Fitting a nanobody to the strands and helix of a DUF4926 domain

A protein surface that mixes exposed strands, oily side chains and acids poses a problem of balance. Backbone groups need hydrogen-bond partners, hydrocarbon is best covered, and carboxylates are costly to take out of water. The DUF4926 domain-containing protein from Cyanobacteriota presents all three to the binder studied here, a nanobody of 116 residues. Both the structures and the effects on binding come from computation, with none measured.

The target sequence is: MSKKIKIGEQVTLVENLPDLGLFRGQVGTVVQEYEPGVYDVEFRFLSGRDQLIVTTLRSGMLMPLHPVKR

The starting nanobody is: EVQLVESGGGLVQAGGSLRLSCAASGSISSSLTVGWYRQAPGKQRVVVASIARSGYTGYSNSVKGRFTISRDNAKNTVYLQMNSLKPEDTAVYYCWLLSAGYRSYWGQGTQVTVSS

Numbering runs sequentially along each chain, with no antibody scheme. At the outset, the binder's CDR1 and CDR2 loops lie against the target's strand residues Val54 to Thr56, with CDR2 also reaching Tyr34 and Asp40. CDR3 meets the target's Leu17, Asp19, Leu20 and Met61, while the framework touches its Asp50, Gln51 and Ile53. Each step makes one or two swaps in the working design, the best version so far.

With Gly58Ala in CDR2 and Tyr102Phe in CDR3, the binder is predicted to hold the target more tightly. Gly58 only grazes the target's Leu52 and Val54, whereas alanine's methyl group rests against both and against Ile53. Phe102 keeps tyrosine's contacts with the target's Leu17, Leu57 and Met61 but gives up Arg58, including a hydrogen bond to its backbone. Both swaps plausibly suit their nonpolar surroundings, though the credit cannot be divided. The pair enters the working design.

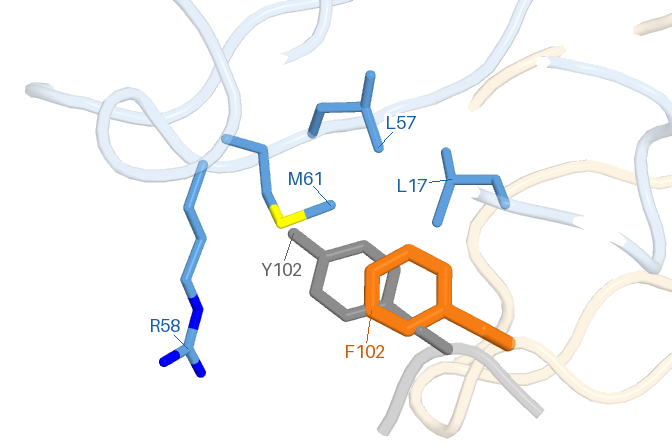
Tyr102Phe beside the target's Leu17, Leu57, Arg58 and Met61, with the old side chain gray, the new one orange and target residues blue. Each close-up shows one of several predicted models, with close polar atoms joined by dashes; only those that persist from model to model count as bonds in the text.

The variant carrying Thr33Val in CDR1 and Phe102Leu is a weaker binder than the working design in the model. Valine still touches the target's Thr55 but lacks the hydroxyl with which Thr33 bonds to the backbone of Val54. Leu102 keeps the target's Leu17 and Met61 and loses Leu57. Either swap could be responsible, and neither is kept.

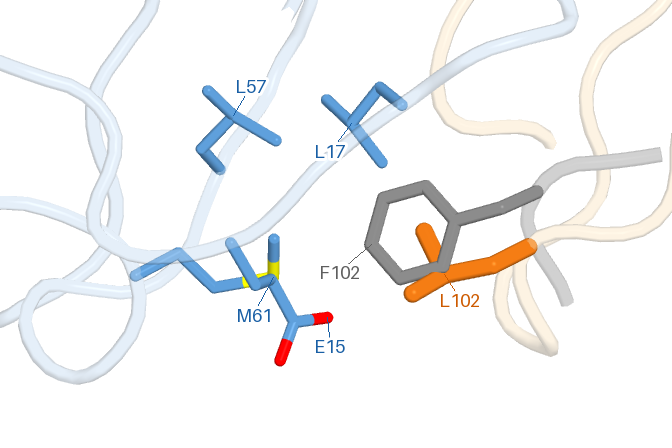
Phe102Leu with the target's Glu15, Leu17, Leu57 and Met61.

For Thr33Ile alone, the predicted outlook is strongly negative. Threonine sits against the target's Val54 and Thr55, but with isoleucine no reliable arrangement of the complex emerges. A larger branched side chain may not fit so near the strand. Thr33 stays.

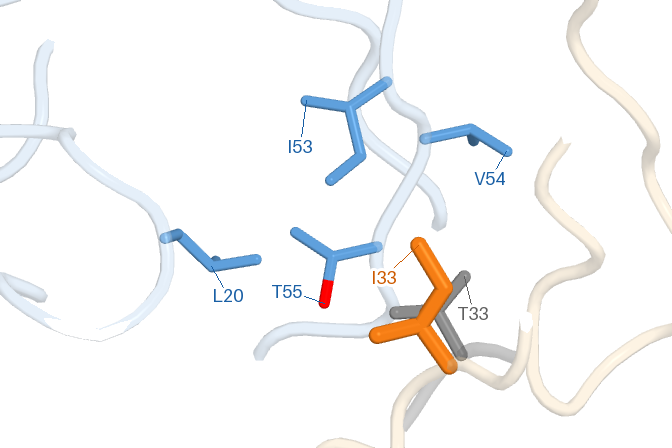
Thr33Ile with the target's Leu20, Ile53, Val54 and Thr55.

Leu98His, in CDR3, leaves the binder with weaker predicted binding. Both residues touch the target's Leu20, but the polar imidazole is probably a poorer partner for that hydrocarbon. Elsewhere, the binder's Phe102 loses the target's Leu57, and its Ser54 loses contacts with Gln32 and Asp40. The swap is dropped.

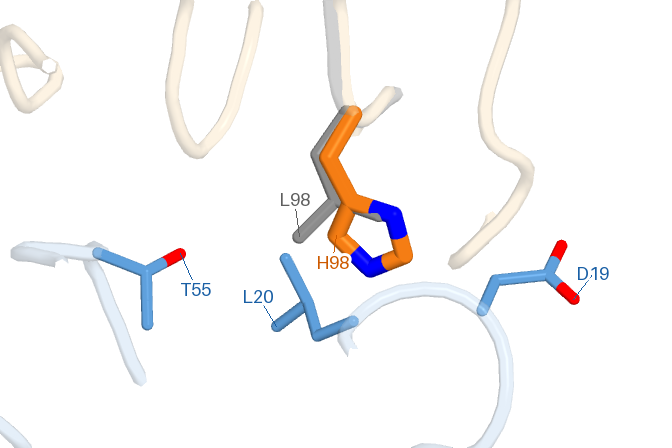
Leu98His with the target's Asp19, Leu20 and Thr55.

Computed affinity after Thr33Ser and the CDR2 swap Tyr56Arg is reduced. Serine preserves threonine's hydrogen bond and its contact with the target's Thr55. Tyr56 lies across the target's Val31, Gln32 and Val54, while arginine keeps only Val31 and reaches Asp40 without forming a salt bridge. Losing the ring is a plausible cost, but this step does not isolate it. Both swaps are set aside.

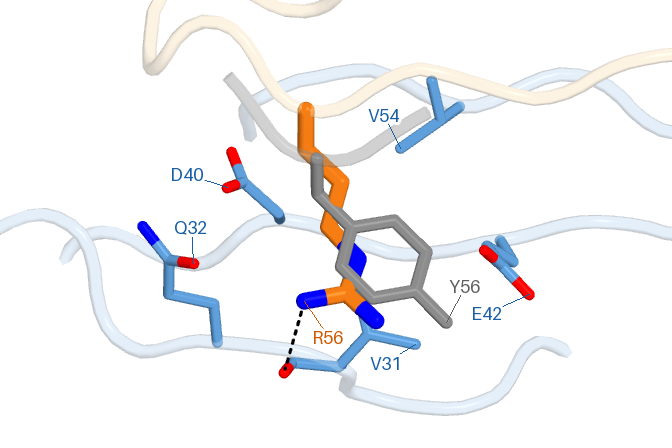
Tyr56Arg with the target's Val31, Gln32, Asp40, Glu42 and Val54.

The predicted consequence of Phe102Asp is greatly weakened binding. The phenyl ring covers the target's Leu17, Leu57 and Met61, whereas aspartate leaves all three and merely brushes Asp19. A short, charged side chain seems ill suited to an oily patch, particularly with another acid nearby. Phe102 remains.

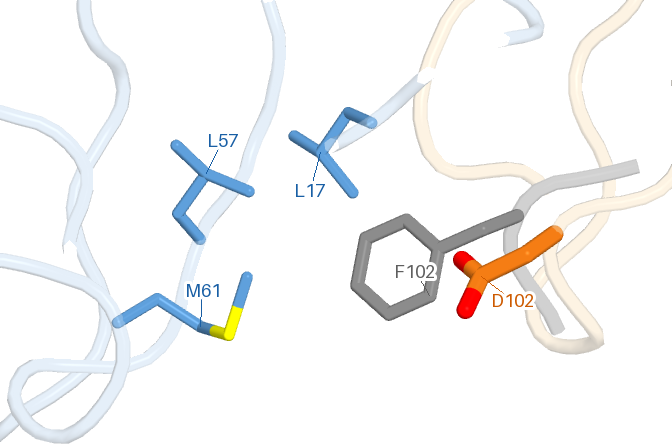
Phe102Asp with the target's Leu17, Leu57 and Met61.

With Leu98Phe, the modelled binder appears to bind more tightly. The ring retains leucine's contact with the target's Leu20 and extends to Asp19. The binder's Val47 also gains the target's Ile53, although Phe102 loses Leu57. A broad nonpolar face probably covers this helical stretch better than either leucine or the smaller, more polar histidine. Phe98 joins the working design.

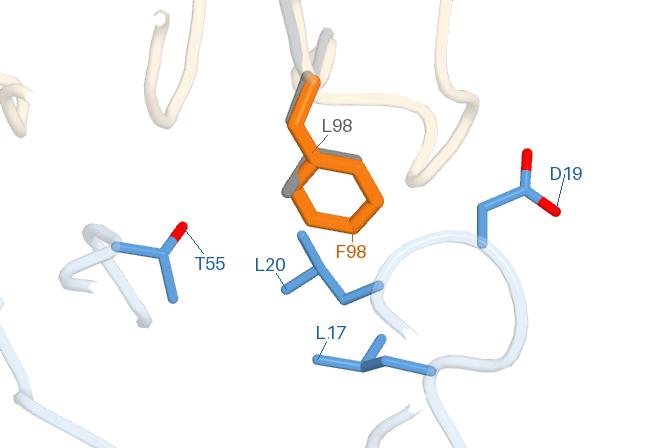
Leu98Phe with the target's Leu17, Asp19, Leu20 and Thr55.

The Ser29Ala variant is about level with the working design in predicted binding. Neither residue makes lasting contact with the target from this CDR1 position, so the hydroxyl apparently has little to contribute. Ser29 is retained.

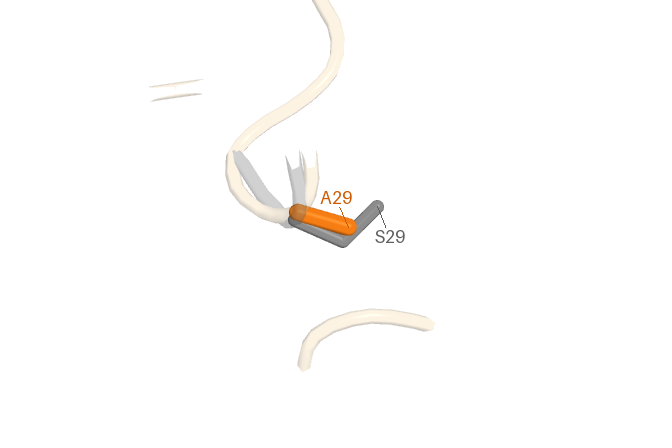
Ser29Ala, with no target residue near enough to be drawn.

The computed outlook for Ser54Ile, in CDR2, is negative. Serine hydrogen-bonds to the target's Asp40 through both its side chain and its backbone. Isoleucine rests against the target's Tyr34 and Asp40 but makes neither bond, and the neighboring Arg53 of the binder loses Tyr34. Covering a carboxylate with hydrocarbon while removing its partners is likely a poor trade, and serine stays.

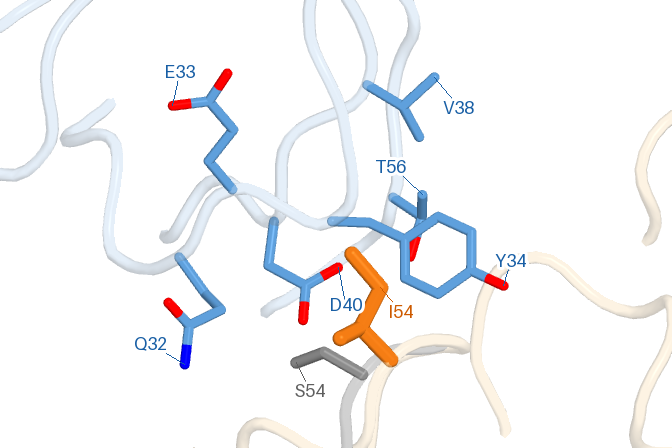
Ser54Ile with the target's Gln32, Glu33, Tyr34, Val38, Asp40 and Thr56.

Tyr56Phe leaves an about equally good binder, by prediction. The ring still lies on the target's Val31, though the contact with Val54 lapses. Neither that contact nor the hydroxyl seems to matter much, and the working design keeps tyrosine.

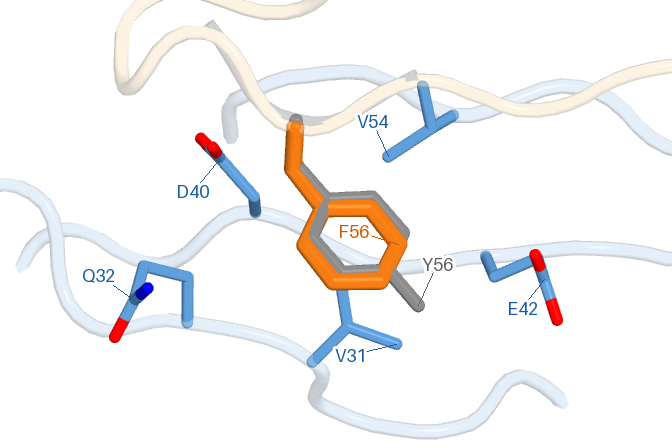
Tyr56Phe with the target's Val31, Gln32, Asp40, Glu42 and Val54.

Predicted affinity after Phe98Tyr is essentially unchanged. Both rings touch the target's Asp19 and Leu20, which suggests that the ring does the work and an added hydroxyl is simply tolerated. Phe98 is kept.

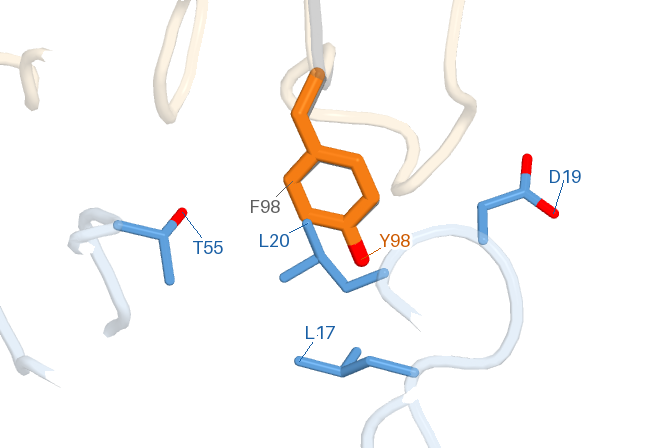
Phe98Tyr with the target's Leu17, Asp19, Leu20 and Thr55.

The computed consequence of Leu32Ile in CDR1 and Ala52Trp in CDR2 is sharply weakened binding. In the working design, the backbone of Leu32 hydrogen-bonds to the target's Thr56, and Ala52 nestles among its Asp40, Val54 and Thr55. The variant yields no dependable model of the complex. An indole in a space occupied by a methyl group is the likelier trouble, but branching next to the bonded backbone of residue 32 could also contribute. Neither swap survives.

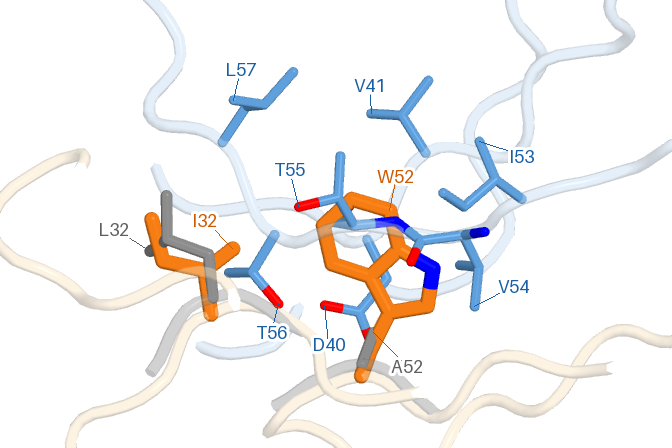
Ala52Trp and Leu32Ile, laid onto the working design's pose, with the target's Asp40, Val41 and Ile53 through Leu57.

With Thr33Lys, the binder is expected to bind far less tightly. Threonine's contacts with the target's Val54 and Thr55 give way to a complex that cannot be placed with confidence. As with isoleucine, lack of room is a reasonable inference, here perhaps compounded by burying a charge. The swap is discarded.

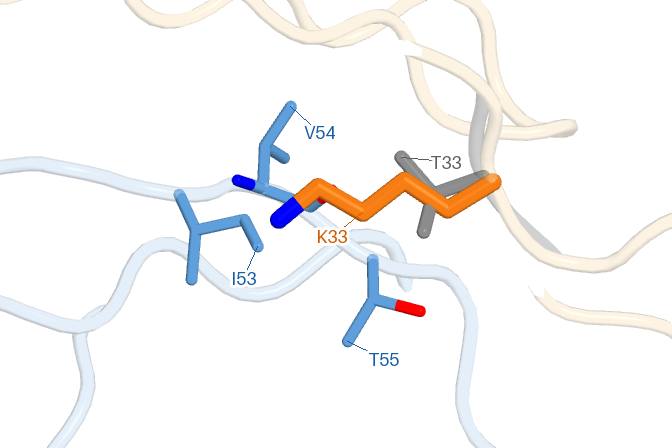
Thr33Lys, laid onto the working design's pose, with the target's Ile53, Val54 and Thr55.

The Ser50Gly variant, altered in CDR2, is a weaker predicted binder than the working design. Serine hydrogen-bonds to the backbone of the target's Val54, which glycine hardly reaches. New hydrogen bonds appear elsewhere, including one from the binder's Tyr56 to the target's Glu42, but other contacts fall away. The hydroxyl probably helps hold CDR2 against the strand, and Ser50 stays.

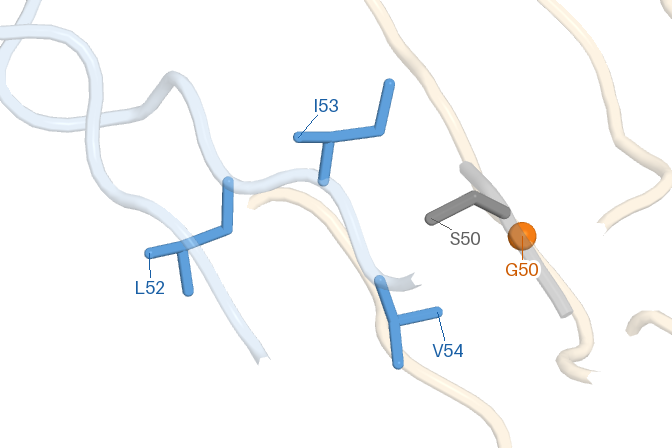
Ser50Gly with the target's Leu52, Ile53 and Val54.

For Phe98Arg, the modelled outlook is strongly negative. Arginine forms a salt bridge with the target's Asp19 and, like phenylalanine, touches Leu20. However, the binder's Ser104 loses its hydrogen bonds to Asp19, and Phe102 loses the target's Leu17. The ion pair apparently cannot repay the loss of the ring and the disturbance to the rest of CDR3. Phe98 remains.

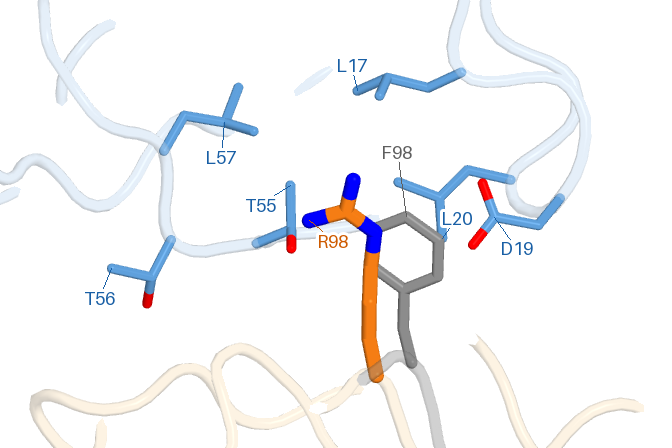
Phe98Arg with the target's Leu17, Asp19, Leu20, Thr55, Thr56 and Leu57.

Thr33Leu leaves a much weaker binder in the prediction. Leucine touches the target's Ile53 as well as Thr55, but the bond to the Val54 backbone is gone. So are backbone hydrogen bonds from the binder's Leu32 to the target's Thr56 and from its Ser54 to Asp40. The extra bulk may push the neighboring loops out of position, and it is not adopted.

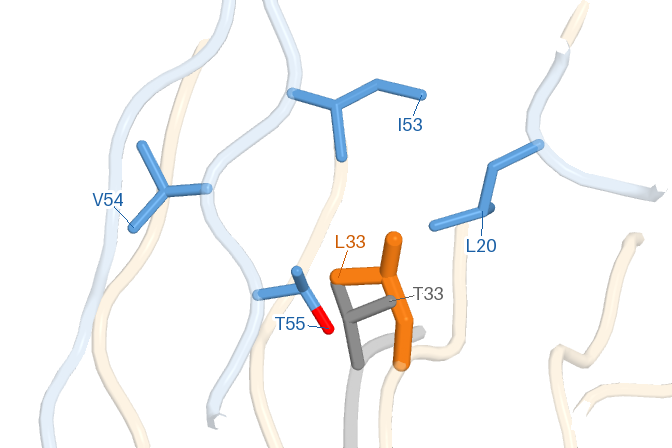
Thr33Leu with the target's Leu20, Ile53, Val54 and Thr55.

Expected affinity after Ala58Ile and Phe98Tyr is reduced. Tyr98 keeps the same contacts as phenylalanine and was about neutral alone, so suspicion falls on Ile58. It adds the target's Glu42 to alanine's contacts with Leu52, Ile53 and Val54, while the binder's Val47 loses Ile53 and its Ser54 loses a bond to Asp40. The larger side chain may crowd the strand. Both swaps are dropped.

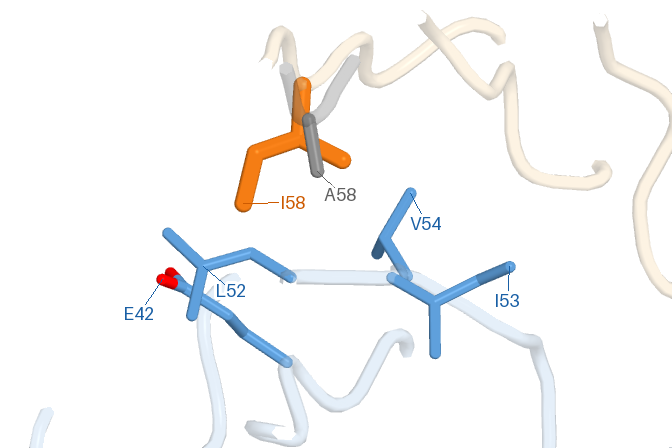
Ala58Ile with the target's Glu42, Leu52, Ile53 and Val54.

The predicted consequence of Thr33Ala is strengthened binding. Alanine keeps the contact with the target's Thr55 and surrenders the hydrogen bond to the Val54 backbone. The binder's Ala58 also loses the target's Ile53, and Phe98 loses Asp19, so the contacts do not explain the gain. Taken with the results for isoleucine, lysine and leucine, it suggests that small size matters more here than the hydrogen bond. Ala33 is carried forward.

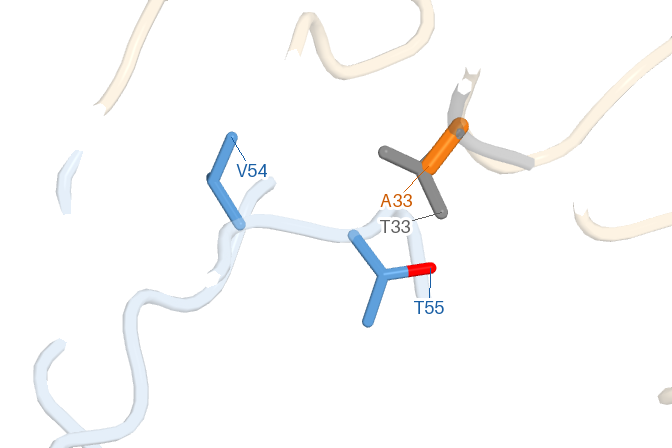
Thr33Ala with the target's Val54 and Thr55.

The best design overall therefore combines Thr33Ala, Gly58Ala, Leu98Phe and Tyr102Phe. It is predicted to bind far better than the starting nanobody, and its interface is modelled with confidence.

Its sequence is: EVQLVESGGGLVQAGGSLRLSCAASGSISSSLAVGWYRQAPGKQRVVVASIARSGYTAYSNSVKGRFTISRDNAKNTVYLQMNSLKPEDTAVYYCWLFSAGFRSYWGQGTQVTVSS

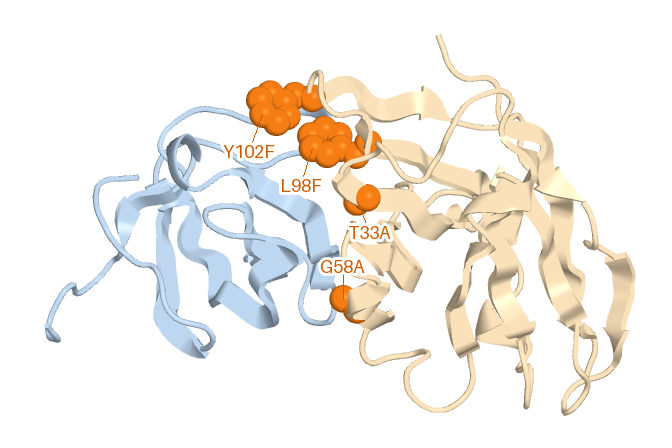
The whole final complex, with the target pale blue, the binder pale orange and side chains that differ from the start shown as orange spheres.

Along the target's strand from Leu52 to Thr56, the predictions favor small side chains and a close approach. Alanine suits binder positions 33 and 58 and is retained at 52, Ser50 supplies a hydrogen bond to the strand's backbone, and the backbone of Leu32 pairs with the target's Thr56. Beside the strand, the target's Asp40 is better served by Ser54 than by isoleucine, and its Val31 accepts either tyrosine or phenylalanine at position 56. The binder's Trp96 and its framework contacts around the target's Asp50 persist, but their importance is untested.

Over the target's Leu17, Leu20 and Met61, the predictions favor aromatic rings: phenylalanine or tyrosine at binder position 98 and phenylalanine at 102. They disfavor charge at either position, even when it makes a salt bridge, along with bulk at 33, probably bulk at 52 and 58, and loss of the serine at 50 or 54.